The target is pyridoxine/pyridoxamine 5'-phosphate oxidase, from bacteria.

Target sequence: MTTSTDRGQQIQKLRELIADISCGMLTTIDQNGRLHSCPMYKSGDINSEGAIWFFTSANTQKADDIKRNQQVNVSFTSPDKQRYVSVSGTAELVKDRNKMQEQWQPELQTWLPKGLDEPDLVLLKVNIHKVDYWDSPSSIHPQTIGVNSR

Starting minibinder: DLLREGERRAIASIPSLELREDLFVAAVGVEEAARAGPLGAAEVRAFADHLIETLAEHPQYAPYFVDHMVRVIADQPDAPELERRLREVERRSR

Predicted structure:
Amino acid sequence: MTTSTDRGQQIQKLRELIADISCGMLTTIDQNGRLHSCPMYKSGDINSEGAIWFFTSANTQKADDIKRNQQVNVSFTSPDKQRYVSVSGTAELVKDRNKMQEQWQPELQTWLPKGLDEPDLVLLKVNIHKVDYWDSPSSIHPQTIGVNSR
Amino acid sequence: DLLREGERRAIASIPSLELREDLFVAAVGVEEAARAGPLGAAEVRAFADHLIETLAEHPQYAPYFVDHMVRVIADQPDAPELERRLREVERRSR
Repeated sequence: MTTSTDRGQQIQKLRELIADISCGMLTTIDQNGRLHSCPMYKSGDINSEGAIWFFTSANTQKADDIKRNQQVNVSFTSPDKQRYVSVSGTAELVKDRNKMQEQWQPELQTWLPKGLDEPDLVLLKVNIHKVDYWDSPSSIHPQTIGVNSR
Repeated sequence: DLLREGERRAIASIPSLELREDLFVAAVGVEEAARAGPLGAAEVRAFADHLIETLAEHPQYAPYFVDHMVRVIADQPDAPELERRLREVERRSR
């Protein structure tokens, strides 16, 4: 039932929902099959690909976890707006200079003083499969965005 | 500009990319969540717990964050407990 126009509007809605949220929580599956969460700083813009991007280190537990099992969730919250966003999808590490240049933001200089030349730097790409969100005090049921993009 | 100059310089000086990311995201998370005032209390607690745990493992960096973070969280419900924990880690930095 979803048309390509509807999908584009859904991606734009997600972008608007998280545009002013800098940090999210990434949940991965650890080596024991348990869930583990860590904070992530959002990089770049959600554009036509329907993916969320994070700069991170390849030498981290979250990187090891997604190599073992790519299933992830990312949550974003804006508590003063009573907005909660849950993104389910698959993660992969991307070490591509062009993608890194596309995703670069000046604010990242604080922890990446060598820019894209930082050793161990990678992108963590979350391919979005499903988004649930609550953005109104009057709504007890989530709104769902289905993004199946490859 | 995110964070204070002292925090930014401390983060930039850290050799470990993982540690720089952990401190940056936790501190920014506290700042951003605290702007919601009491409504942000759960998020402030989550990011501050992460920051304190990270600083406890690397107490040499605590002096660059503690005074600012204590001020940022001052209006939060958990401020007395979080301040106590931040000051304890700072004391261990000696």

None of these binders has been made or tested, so every structure and outcome is computed rather than measured.

We begin with H50W, in the binder's third helix, which comes out about level with the starting design in the prediction. Histidine rests against the target's P39, and the larger tryptophan finds no other partner. Meanwhile, the binder's E32 loses some contact with the target's S22, including a hydrogen bond to its backbone. The starting sequence remains our working design.

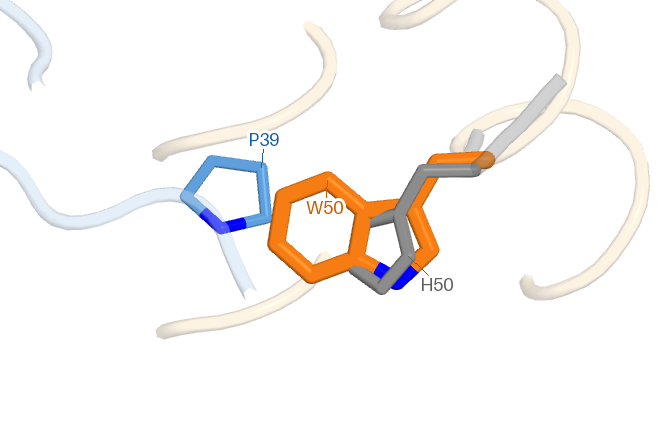
H50W beside the target's P39, with the old side chain in gray, the new one in orange and the target in blue. Throughout, dashed lines are the polar contacts of just the one model drawn; some don't hold up in repeat predictions, and the text doesn't count them.

E32R, in the second helix, comes out behind in the prediction. Glutamate hydrogen-bonds to both the side chain and the backbone of S22, in a target loop. Arginine keeps the side-chain bond but moves its backbone bond to the target's D20, while the binder's L2 loses touch with the target's Y41 and E107. A longer, positive side chain may suit this loop less well, and glutamate stays.

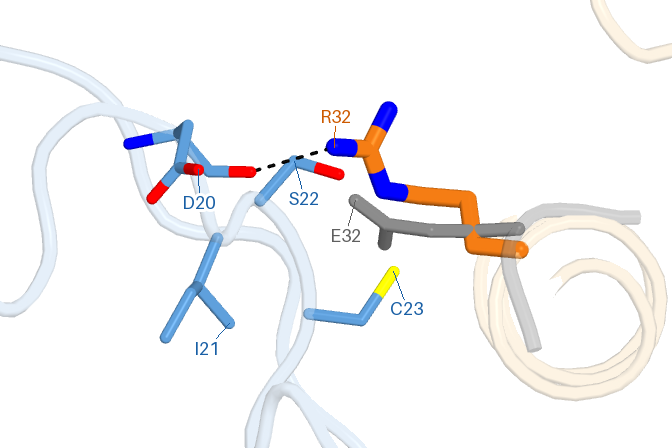
E32R with the target's D20, I21, S22 and C23.

Next is L17W, also in the second helix, and the prediction puts it far behind. Leucine sits among the target's S57, W111, D120 and L121. Tryptophan gives up D120 but reaches T56, L112, E118 and P119, even hydrogen-bonding to the P119 backbone. Those added contacts don't explain the setback, though the ring may be too bulky to settle comfortably here.

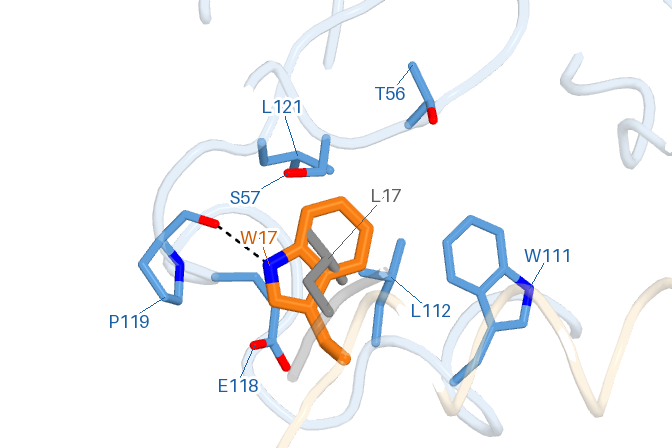
L17W among target residues including S57, W111, P119 and L121.

In the third helix, E43I comes out behind in the prediction. Glutamate hydrogen-bonds to the target's T77 and lies against P79. Isoleucine touches both, but a hydrocarbon side chain cannot partner a threonine hydroxyl, so the missing bond is the likely cost.

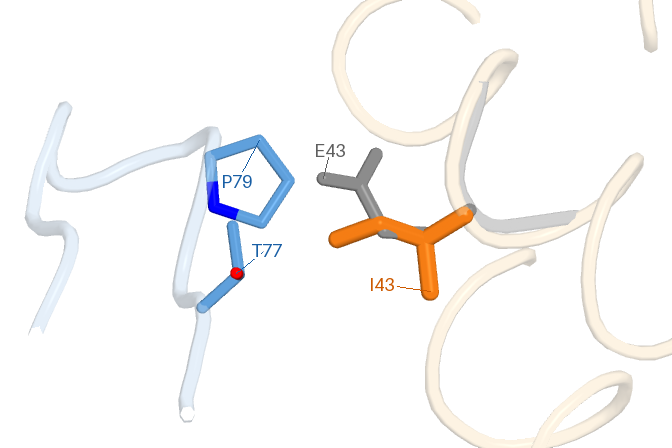
E43I with the target's T77 and P79.

With E18D, in the second helix, the prediction is essentially unchanged. Glutamate leans on the target's T60, whereas the shorter aspartate only grazes S57, N59 and T60. This suggests that close contact with T60 contributes little. The working design keeps E18.

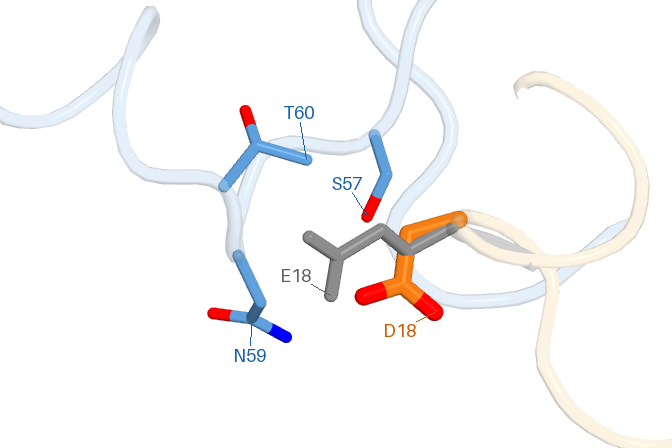
E18D near the target's S57, N59 and T60.

Now take L2Y, in the loop at the binder's N-terminus, which comes out ahead in the prediction. Leucine contacts the target's Y41 and E107, while tyrosine leaves both and merely brushes the target's S22. The contacts don't account for the gain. Y2 becomes part of the working design.

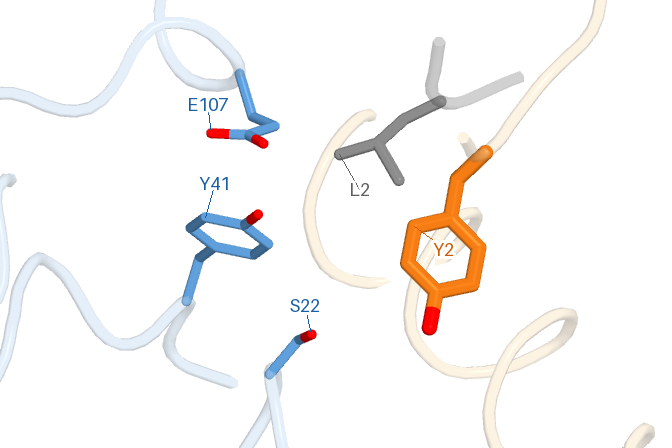
L2Y with the target's S22, Y41 and E107.

On that background, E21R in the second helix falls behind in the prediction. Glutamate hydrogen-bonds to the target's T56, lies against T56 and W111, and forms a salt bridge with K62. Arginine retains the hydrogen bond and the W111 contact but loses the bridge, and the binder's L17 shifts from the target's D120 to L112. Putting a positive charge where the lysine had a negative partner probably explains the result.

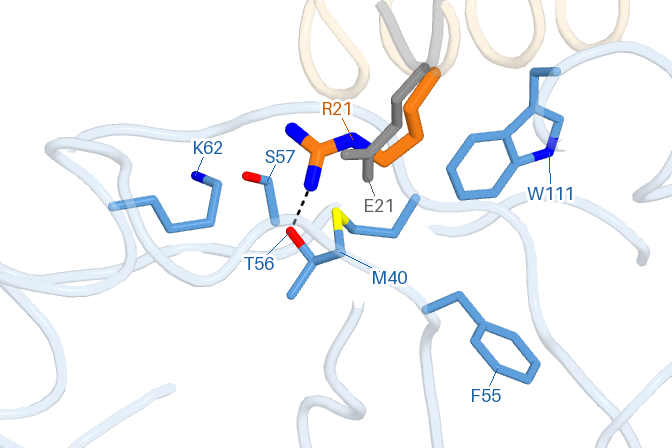
E21R among target residues including T56, K62 and W111.

The variant A46T, in the third helix, comes out ahead in the prediction. Alanine has no consistent contact with the target, while threonine reaches M25 on a target strand. The slightly larger side chain plausibly fills a gap beside the methionine, where its methyl group would suit the nonpolar surface. The working design now carries Y2 and T46.

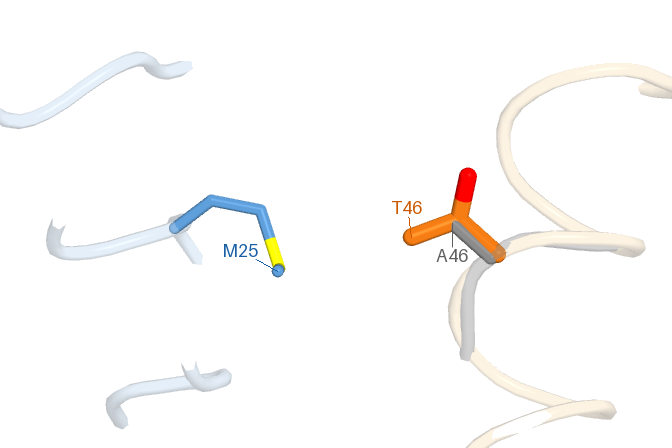
A46T beside the target's M25.

Back in the second helix, E32I lands far behind in the prediction. In the working design, glutamate hydrogen-bonds to the target's S22 side chain and to the backbone of S22 and C23. Isoleucine makes none of these bonds and only skims those residues. The binder's V28 also loses the target's C23, although the binder's L39 picks up the target's P79. Together with the milder setback for arginine, which can still hydrogen-bond, this points to a need for polar contacts here.

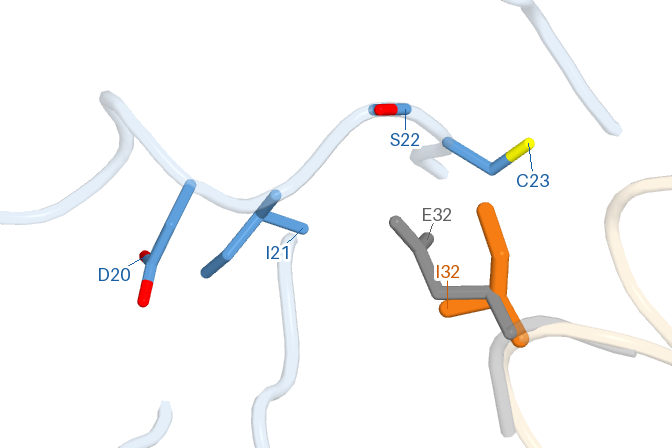
E32I with the target's D20, I21, S22 and C23.

E21R, now made with T46 in place, comes out behind in the prediction. As before, arginine holds on to the target's T56 and W111 but gives up the salt bridge to K62, and the binder's L17 trades the target's D120 for L112. Seeing this on both backgrounds strengthens the inference that the negative charge matters.

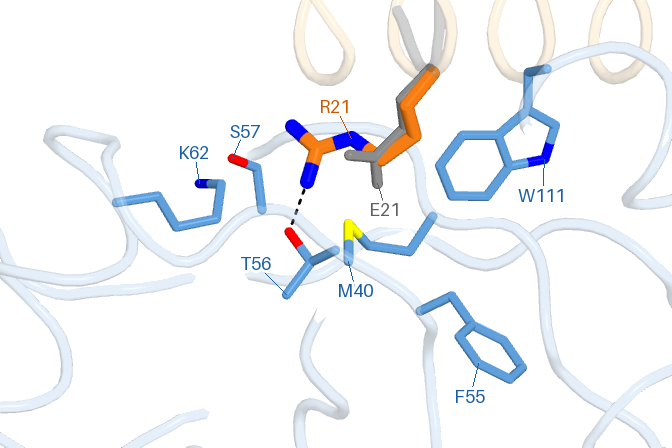
E21R with target residues including T56, S57, K62 and W111.

When L17W is made on this working design, it comes out far behind in the prediction. Tryptophan keeps leucine's contacts with the target's S57, W111 and L121, loses D120, and adds L112 and P119, again bonding to the P119 backbone. Touching more of the target need not improve predicted binding, and leucine seems the better shape for this site.

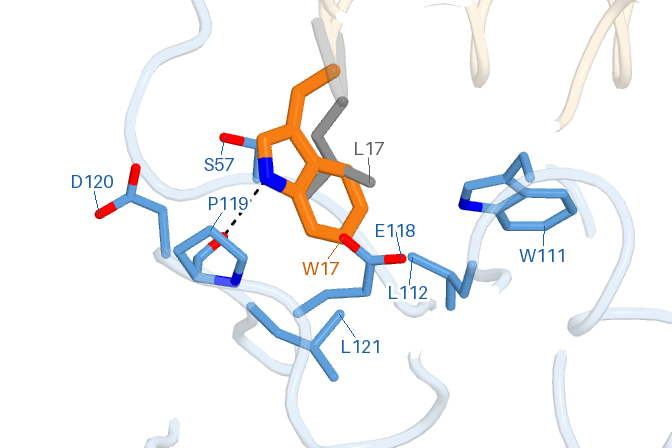
L17W among target residues including W111, L112, P119 and D120.

V28R, in the second helix, comes out roughly even in the prediction. Valine sits against the target's C23 and Y41. Arginine keeps both and adds a salt bridge to E107 and a hydrogen bond to S22, while the binder's F24 also reaches the target's E107. However, the binder's E32 loses its own bond to that serine's side chain, so gains and losses may cancel. Valine stays.

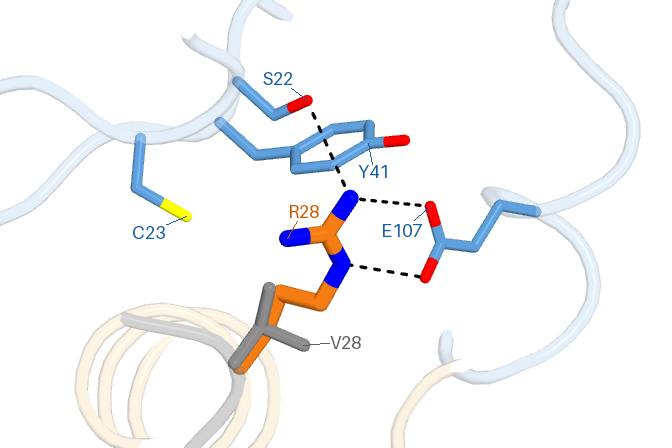
V28R with the target's S22, C23, Y41 and E107.

A helical turn away, the mutation V25A moves ahead in the prediction. Valine contacts P39, M40 and Y41 on a target strand. Alanine keeps P39 and M40 and lets go of Y41, and the binder's H50 now reaches the target's M25. One reading is that a smaller side chain lets the helices seat more comfortably against the target. A25 joins Y2 and T46 in the working design.

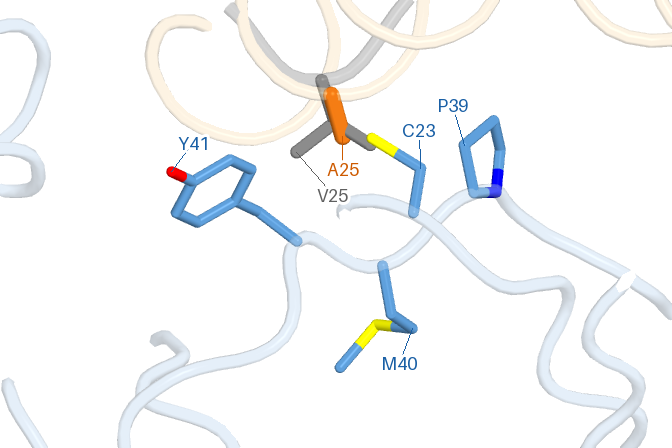
V25A with the target's C23, P39, M40 and Y41.

From there, A25S is about level in the prediction. Serine touches the target's P39 and M40 just as alanine does, and adds a hydrogen bond to the Y41 backbone. That bond may only repay the cost of taking a hydroxyl out of water. The working design keeps alanine.

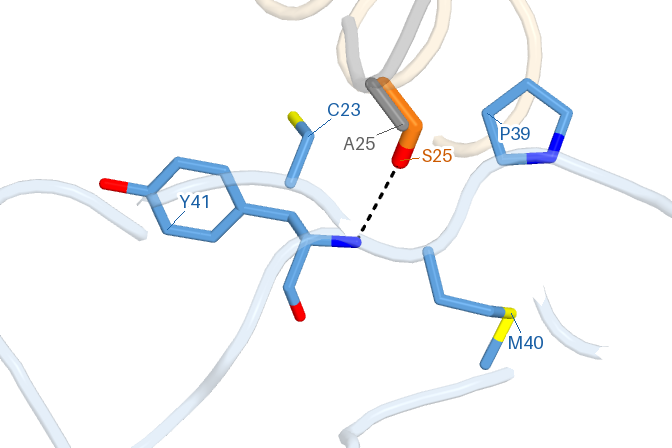
A25S beside the target's C23, P39, M40 and Y41.

At the same position, A25L comes out far behind in the prediction. Leucine contacts the target's Y41 as well as P39 and M40, and the effects spread. The binder's L17, T46 and F47 lose the target's L121, M25 and C23, respectively, although the binder's I11 gains the target's T110 and its E21 bonds to the target's S57 backbone. With alanine and serine on a par and both larger residues behind, the likely explanation is that bulk here wedges the binder out of position.

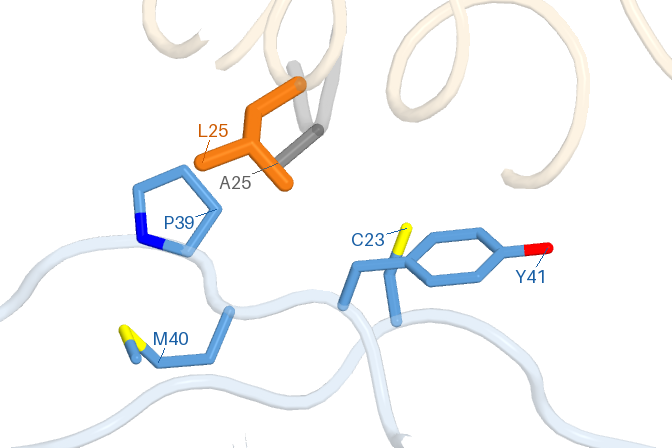
A25L with the target's C23, P39, M40 and Y41.

Next door in the second helix, F24I comes out behind in the prediction. Both side chains contact the target's Y41, T110 and W111, and the binder's A25 now touches that tyrosine too, so the contacts alone don't explain it. A flat phenyl ring may fit the target's aromatic side chains better than branched isoleucine does. Phenylalanine stays.

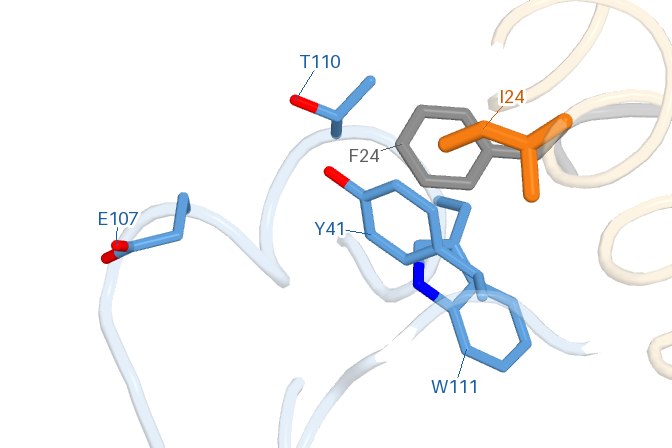
F24I with the target's Y41, E107, T110 and W111.

The best design overall therefore carries L2Y, V25A and A46T. It comes out far ahead of the start in the prediction, and its interface is modelled with confidence.

Final sequence: DYLREGERRAIASIPSLELREDLFAAAVGVEEAARAGPLGAAEVRTFADHLIETLAEHPQYAPYFVDHMVRVIADQPDAPELERRLREVERRSR

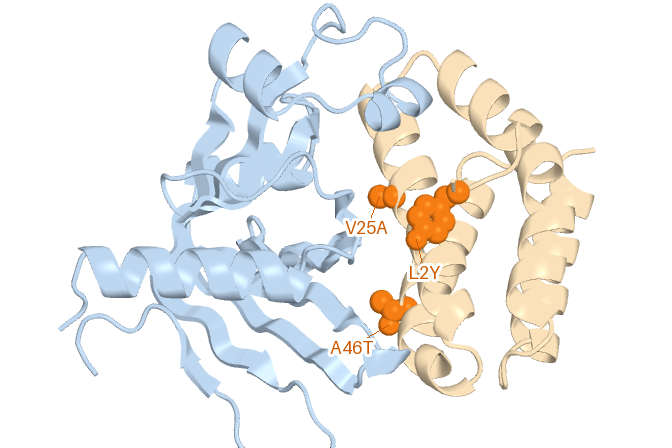
The final complex, with the target in pale blue, the binder in pale orange and the side chains that differ from the start as orange spheres.

So what does this target want from a binder? The predictions favor an interface carried mainly by the second helix. Around the target's W111, they favor leucine at binder position 17, phenylalanine at 24, and glutamate at 21 to pair with the target's K62. The binder's R20 bridges to the target's E118, and its R8, I11 and A12 add contacts from the first helix, but no variant tests those four.

The predictions also favor hydrogen-bonding glutamates at binder positions 32 and 43, facing the target's S22 loop and T77. Position 25 does best small, as alanine or serine, and threonine at 46 reaches the target's M25 where alanine falls short. Tyrosine is preferred to leucine at position 2 for reasons that remain unclear, while positions 18, 28 and 50 tolerate the mutations tried without gaining from them.

For predicted binding, the things to avoid are extra bulk at 17 or 25, isoleucine in place of the ring at 24, a reversed charge at 21 or 32, and a nonpolar replacement for the glutamate at 32 or 43.